Q: The target is [ribosomal protein bS18]-alanine N-acetyltransferase from Acetobacteraceae.

Target sequence: MGTPGAAILAHIHAEAFAGGEIWDEDAIRTLLETGGVEALVVLDEADPVGFILYRRVLDEAEILTLAVRPEGRRAGAGHALVKSAAARLLDSGVGRAFLEVAVTNTAARALYERCRFLPCGTRRRYYADGGDALVLACDLRITSR

Starting minibinder sequence: SRRIKMFKVRMGGKVIFAKLPGELAEKLRKAVKKAIKEHGGTLTFKQLLEVLREFAKENDIEDLIVTIRKETEEDLQ

Predicted complex (target, then binder):
């Protein structure tokens, strides 16, 4: 028995992260039941192709995951999701968003940098495999102009 | 030319919504209401996504983005 959307988002996540850390339906359901959590889902001509999940706490937000199916990547769905999340967060009173990304995930880092997320820290051995994370942050009020 | 309005539906303790020009928001409300009747009074999330996808196609909306969040007490009023 799933929260509306949890199964479909888990399916997208599994396609986006094939071979890596995959968030199952229960994990996504638990997050969607959490206060301040929202998912933005992008639909193109075929099917839902991606989503972004974030949690708002006061005037800040953490991007928890961004998952885009392979076919949606060529259409820029990830960029659209980050830009739309930034706009919605700003409209709701959030001035700063941040996230962790694997230092080795060069594609995600490039995407976030295009969306004006800048490095602000590093977390050593953040991932279960011992990998490091880069902390990126965006000042939404400056970049929304 | 039209002010932005909220399309909003409650489903299983969640709110699913999109911001659209008022004419499109009203068209979408009608399409969802029709689909609800066709499916015996309720929609699954997958069925809702199908309505949204067809709506976007019919109205030349290239990338429709919808938000999912937990219902609040304000949503129930």
């Amino acid at each position: 028995m799933g929260t509306p959307g949890a199964a479909i988002l888990a399916h997208i996540h599994a396609e986006a992260f094939a071979g890596g850390e995959i968030w199952d339906e229960d994990a996504i359901r638990t997050l969607l039941e959490t206060g301040g959590v929202e998912a933005l889902v992008v639909l193109d001509e075929a099917d839902p192709v991606g989503f972004i999940l974030y949690r708002r706490v006061l005037d800040e937000a953490e991007i928890l995951t961004l998952a885009v199916r392979p076919e949606g990547r060529r259409a820029g769905a990830g960029h659209a999701l980050v830009k739309s999340a930034a706009a919605r967060l700003l409209d709701s009173g959030v001035g700063r968003a941040f996230l962790e990304v694997a230092v080795t995930n060069t594609a995600a880092r490039a995407l976030y940098e295009r969306c004006r997320f800048l490095p602000c820290g590093t977390r050593r051995r953040y991932y279960a495999d011992g990998g490091d994370a880069l902390v990126l942050a965006c000042d939404l009020r400056i970049t929304s102009r | 030319s039209r002010r932005i309005k909220m399309f909003k539906v409650r489903m299983g303790g969640k709110v699913i919504f999109a911001k659209l020009p008022g004419e499109l928001a009203e068209k979408l409300r009608k399409a969802v209401k029709k689909a609800i009747k066709e499916h015996g009074g309720t929609l699954t999330f997958k069925q809702l996504l199908e309505v949204l996808r067809e709506f976007a196609k019919e109205n030349d909306i290239e990338d429709l983005i919808v938000t999912i969040r937990k219902e609040t007490e304000e949503d129930l009023q």

A: All the structures and effects on binding here come from a prediction model, so they are plausible estimates rather than measurements.

Q: The first trial is K70L, in the binder's third strand. How does it do?

A: It ranks far lower than the start. Binder K70 rests against target E33 and hydrogen-bonds to its backbone, whereas the leucine variant cannot be placed reliably on the target. A leucine side chain cannot donate a hydrogen bond, so the swap may remove a polar anchor.

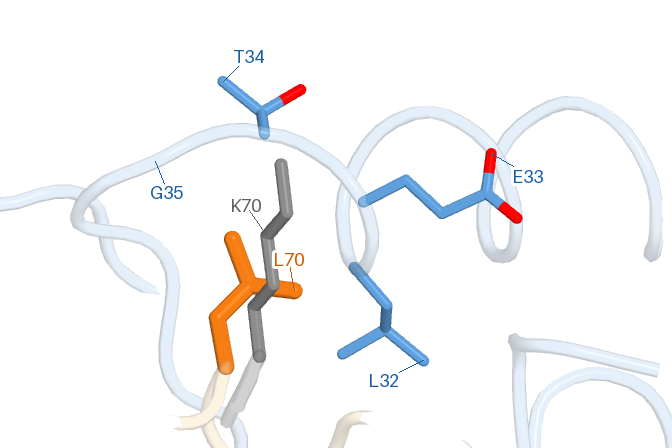
K70L near target L32, E33, T34 and G35, with the old side chain gray, the new one orange and the target's residues blue. In every panel, a dashed line is a polar contact in that particular model; the text counts only contacts that most of the models share.

Q: What about L64A, on the same strand?

A: This also ranks far worse, leaving the start as the current lead. Binder L64 makes a backbone hydrogen bond with target L43, and with alanine the predicted arrangement of the complex becomes uncertain. Alanine could make the same bond, so that contact does not explain the result.

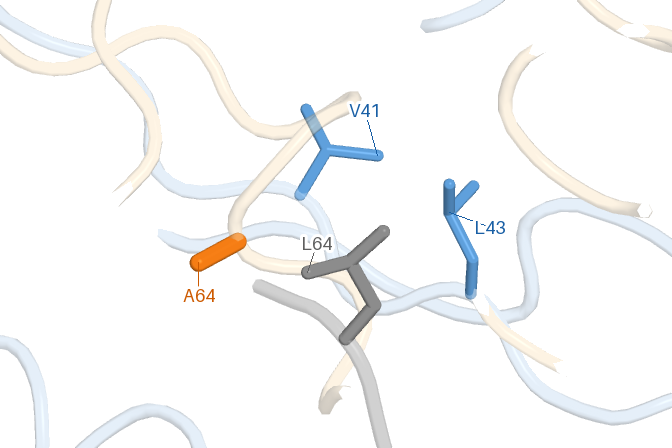
L64A, with the variant laid onto the earlier design's pose, beside target V41 and L43.

Q: And V66I?

A: V66I is predicted to improve binding and joins the current lead. The backbone hydrogen bond to target V41 remains, and the larger isoleucine now also presses against that residue, while binder I68 stops touching it. The extra methyl group probably gives a closer hydrophobic fit where the binder and target strands pair.

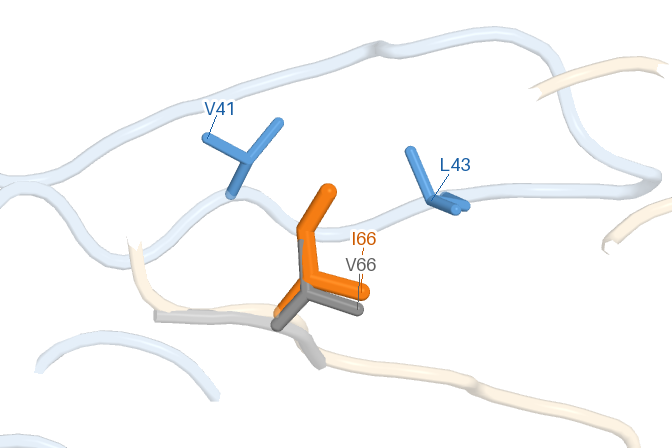
V66I beside target V41 and L43.

Q: What happens when D63R reverses a charge on that strand?

A: It ranks far higher and is carried forward. The aspartate only grazes target L43. Arginine lies against target V42, A77 and A80, forms a salt bridge with D44 and hydrogen-bonds to the backbone of A75. Binder I65 also gains contact with target A80 and S84. Arginine seems well suited because its long stem covers nonpolar surface while its positive tip meets an acidic side chain and a backbone oxygen.

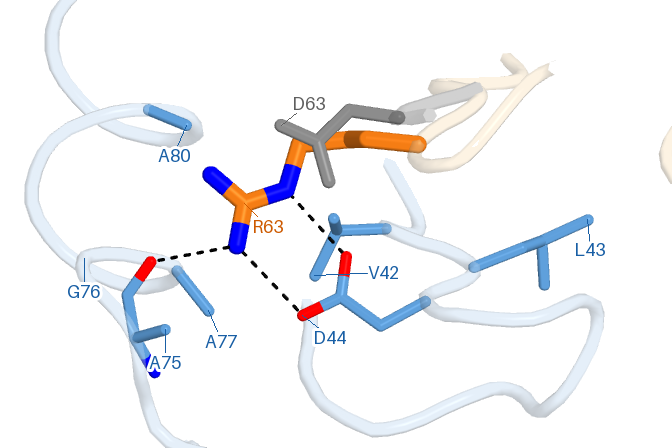
D63R among target V42, L43, D44, A75, A77 and A80.

Q: How does F45Y fare, in the binder's second helix?

A: It is predicted to weaken binding relative to the current lead. Binder F45 sits against target P4, G5 and I8. Tyrosine loses P4, and binder L49 and L64 both lose contact with target L43. The added hydroxyl may fit poorly on this nonpolar patch and shift the neighboring packing.

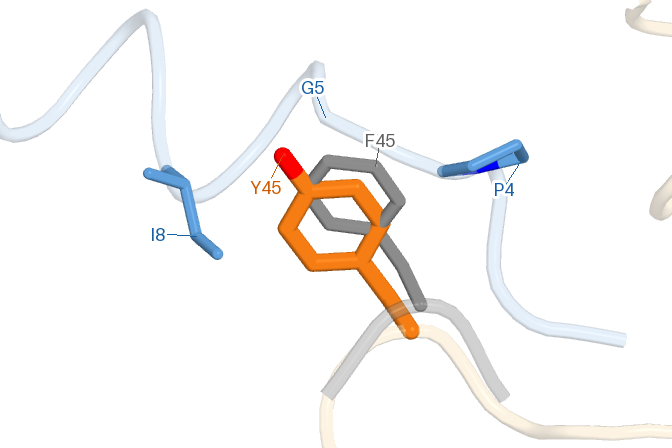
F45Y with target P4, G5 and I8.

Q: What do L49A and E62K do together?

A: The pair ranks lower and is dropped. Binder L49, in the second helix, touches target L43 and P48, while alanine makes no lasting contact. Binder loop position 62 keeps its backbone hydrogen bond to target E45. Elsewhere, binder M11 loses target P4, and binder L64 loses target L43. Lost hydrophobic packing is a plausible cause, but this trial cannot separate the swaps.

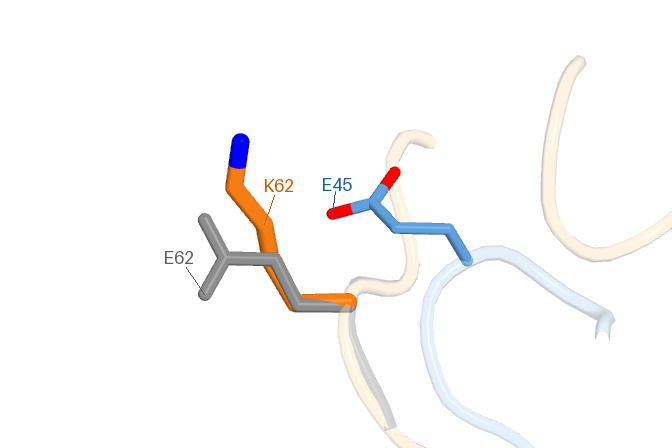
E62K beside target E45.

Q: And R63N?

A: It is predicted to impair binding greatly, so R63 stays. Asparagine still touches target V42 but gives up A77, A80, the D44 salt bridge and the hydrogen bond to A75. Binder I65 also loses target S84. A short, neutral side chain apparently cannot replace arginine's reach and charge.

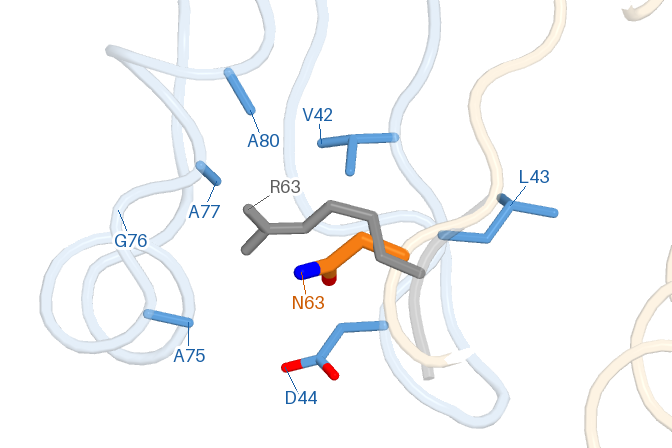
R63N among target V42, D44, A75, A77 and A80.

Q: What does L49H do?

A: It ranks worse than the current lead. Histidine keeps the contact with target P48 and adds a hydrogen bond to the backbone of target A46, but neither it nor binder L64 rests against target L43 any longer. The new polar bond seems not to repay the lost hydrophobic packing.

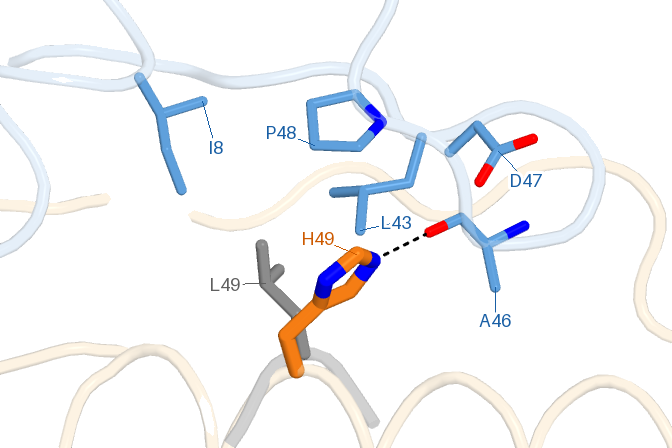
L49H with target I8, L43, A46, D47 and P48.

Q: How about F45V?

A: That swap ranks far lower. Valine reaches only target P4, leaving G5 and I8, and binder L49 and L64 again lose their packing against target L43. Taken with the tyrosine result, this suggests that the site favors a broad, wholly nonpolar ring.

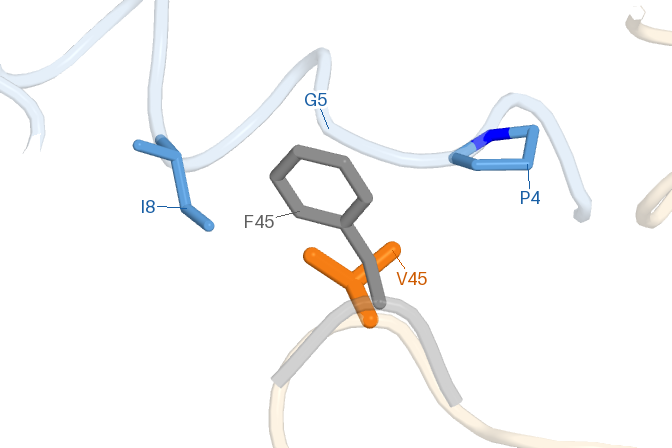
F45V with target P4, G5 and I8.

Q: Does I66L make a difference?

A: It is predicted to be neutral, and the current lead keeps I66. The backbone hydrogen bond to target V41 persists, while the side chain's contact moves from target V41 to L43. One hydrophobic contact appears to substitute for the other.

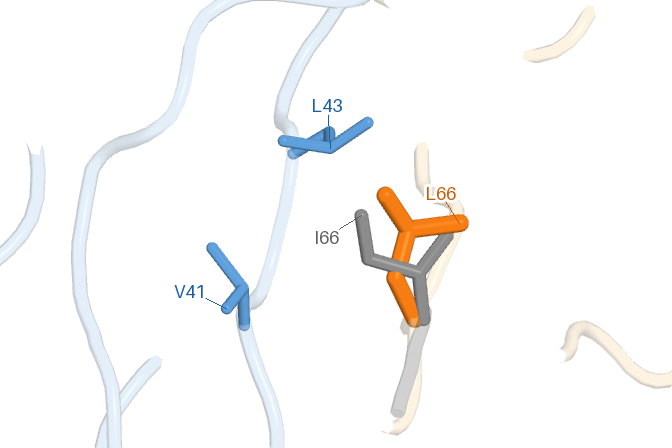
I66L beside target V41 and L43.

Q: What about E62R, in the binder's loop?

A: The ranking is about the same, so E62 stays. Either residue makes a backbone hydrogen bond with target E45. That bond does not involve the side chain, which is probably why reversing the charge matters so little.

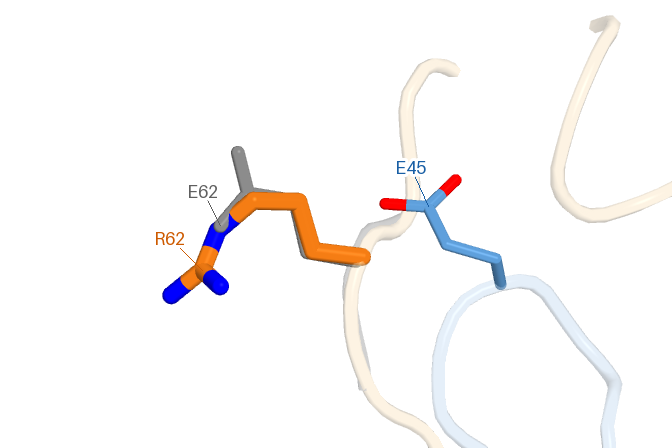
E62R beside target E45.

Q: How do K14F and A56M fare together?

A: They are predicted to strengthen binding, and both enter the current lead. In the binder's second strand, F14 gives up lysine's salt bridge to target E33 but lies against that residue, as well as T3, P4 and L32. In the second helix, A56 has no stable contact, whereas M56 reaches target L43 and A46. Binder L64 stops packing against L43. Wider hydrophobic coverage may outweigh the losses, though neither swap can be credited alone.

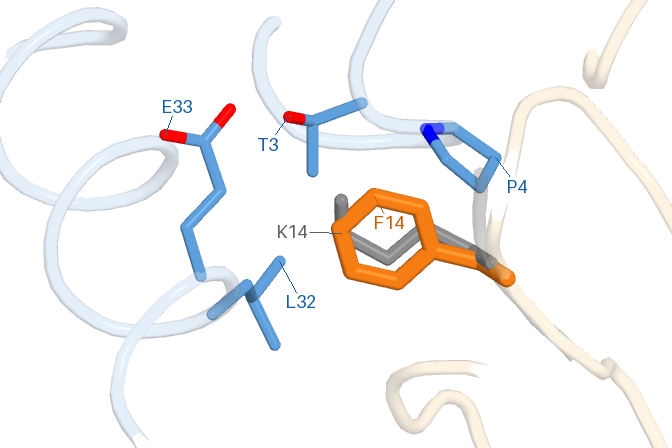
K14F with target T3, P4, L32 and E33.

Q: What if R63N is combined with I66G?

A: The combination ranks far worse than the current lead. Binder N63 merely brushes target L43 and D44, losing arginine's salt bridge, its bond to A75 and its contacts with V42 and A80. Binder G66 keeps the backbone bond to target V41 but has no side chain to lay against it. R63N alone ranks far lower in its earlier trial, so glycine's share is unclear.

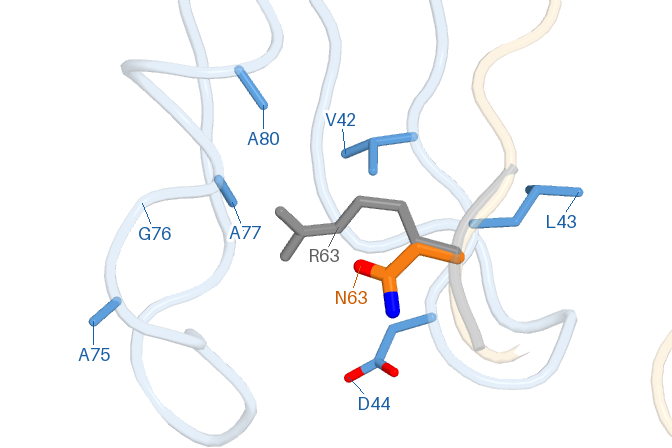
R63N with target V42, L43, D44, A75 and A80.

Q: And F45W with R63P?

A: This pair is predicted to be deleterious. Binder W45 touches target P4, G5 and I8, as phenylalanine does, but P63 retains only target V42 among arginine's partners. Binder E62 loses its backbone bond to target E45 and sits near the like charges of target D44 and E45, while binder I66 loses its packing against target V41. Proline may distort this end of the strand, but its effect is not isolated from tryptophan's.

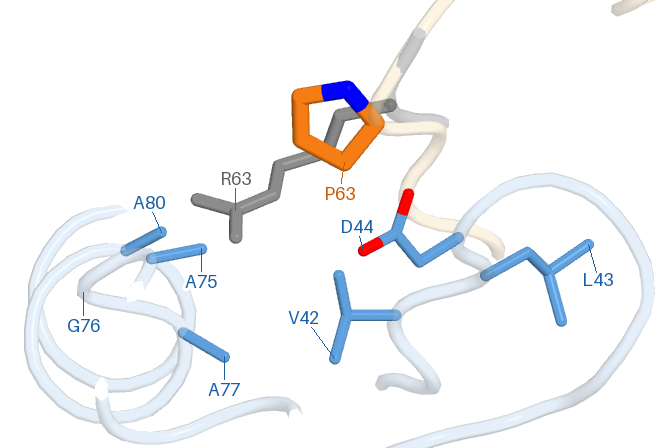
R63P among target V42, L43, D44, A75 and A80.

Q: What does E62W do?

A: It ranks about level with the current lead and is not kept. Tryptophan preserves the backbone bond to target E45 and adds contact with target D44. An extra contact evidently need not raise a design's rank.

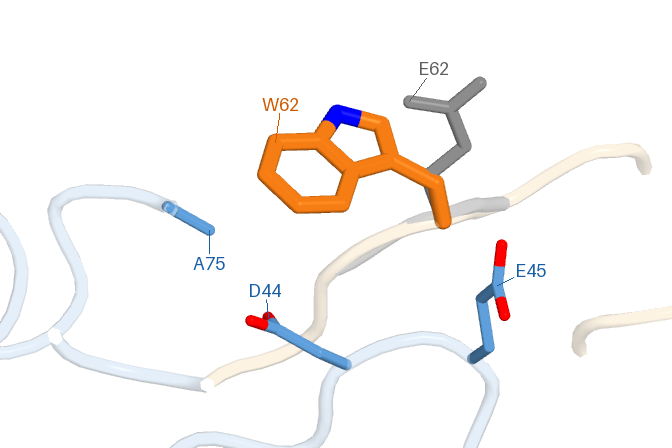
E62W near target D44, E45 and A75.

Q: How about E62A with I68M?

A: Together they are predicted to be neutral, leaving the current lead unchanged. Binder A62 keeps the backbone bond to target E45. In the third strand, M68 keeps isoleucine's backbone bond to target A39 and adds contacts with target P4 and L32. A flexible, nonpolar side chain seems to be tolerated there.

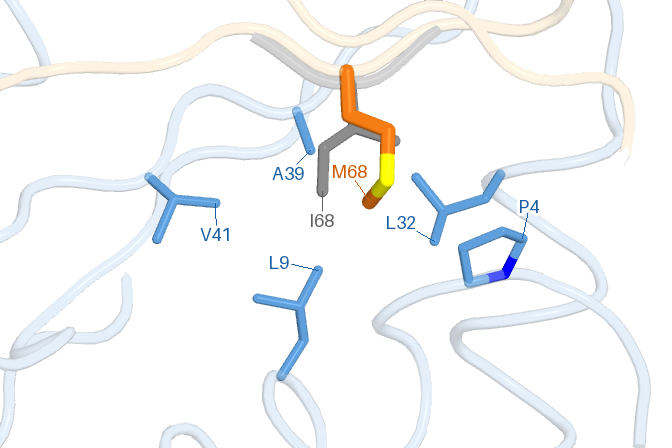
I68M with target P4, L9, L32, A39 and V41.

Q: And E62L with I68R?

A: These rank far lower. The backbone bonds to target E45 and A39 both survive, and binder R68 touches target L32 and hydrogen-bonds to the backbone of target P4. Binder M11 loses P4, while binder L49 gains target I8. Since position 62 tolerates several other side chains, placing arginine's charge among nonpolar residues is the likelier cause, although neither swap is tested alone.

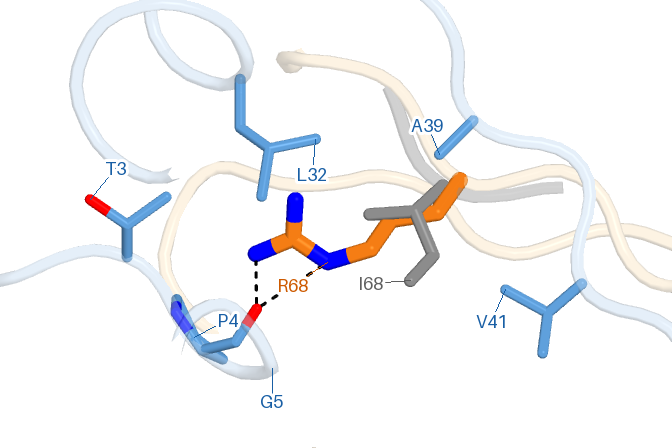
I68R near target T3, P4, G5, L32, A39 and V41.

Q: What happens with I65K, in the third strand?

A: Binding is predicted to weaken, so I65 stays. Isoleucine spans target L40 and V42 on a strand and A80 and S84 on a helix. Lysine keeps V42 and hydrogen-bonds to S84 but loses L40 and A80, and binder T67 loses target L40 and R88. This mostly nonpolar surface appears to suit a branched hydrophobic residue better than a charged one.

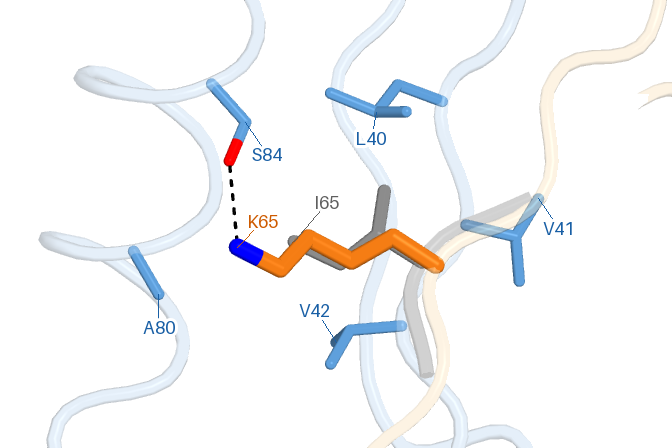
I65K with target L40, V41, V42, A80 and S84.

Q: Which design ranks best overall?

A: The one carrying K14F, A56M, D63R and V66I. It ranks far higher than the start, and its interface is predicted with confidence.

Its sequence: SRRIKMFKVRMGGFVIFAKLPGELAEKLRKAVKKAIKEHGGTLTFKQLLEVLREFMKENDIERLIITIRKETEEDLQ

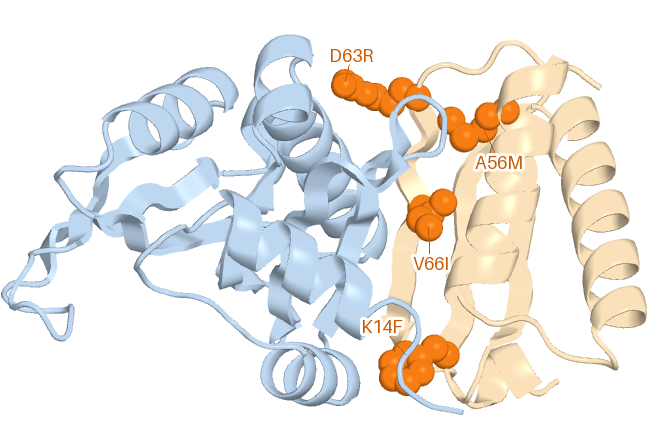
The whole final complex, with the target pale blue, the binder pale orange and the side chains that differ from the start as orange spheres.

Q: What does this target want from a binder?

A: The predictions favor a strand that pairs with the target's own, with backbone hydrogen bonds from binder positions 64, 66 and 68 to target L43, V41 and A39. Along it, they favor arginine at 63 to reach target D44 and A75, isoleucine at 65, and isoleucine or leucine at 66. Binder K70, which meets target E33, and binder L64 are best retained, though the reasons are less certain.

Around that strand, they favor hydrophobic cover: binder F45 on target P4, G5 and I8, and binder L49 on target L43 and P48. Binder F14 and M56 are favored as a pair, and position 68 appears to accept isoleucine or methionine. Binder position 62 bonds through its backbone and tolerates varied side chains.

The predictions argue against short side chains at binder position 63, lysine at 65, valine or tyrosine at 45, and histidine at 49. Alanine at 49 and arginine at 68 are probably also best avoided, though that evidence comes only from paired swaps.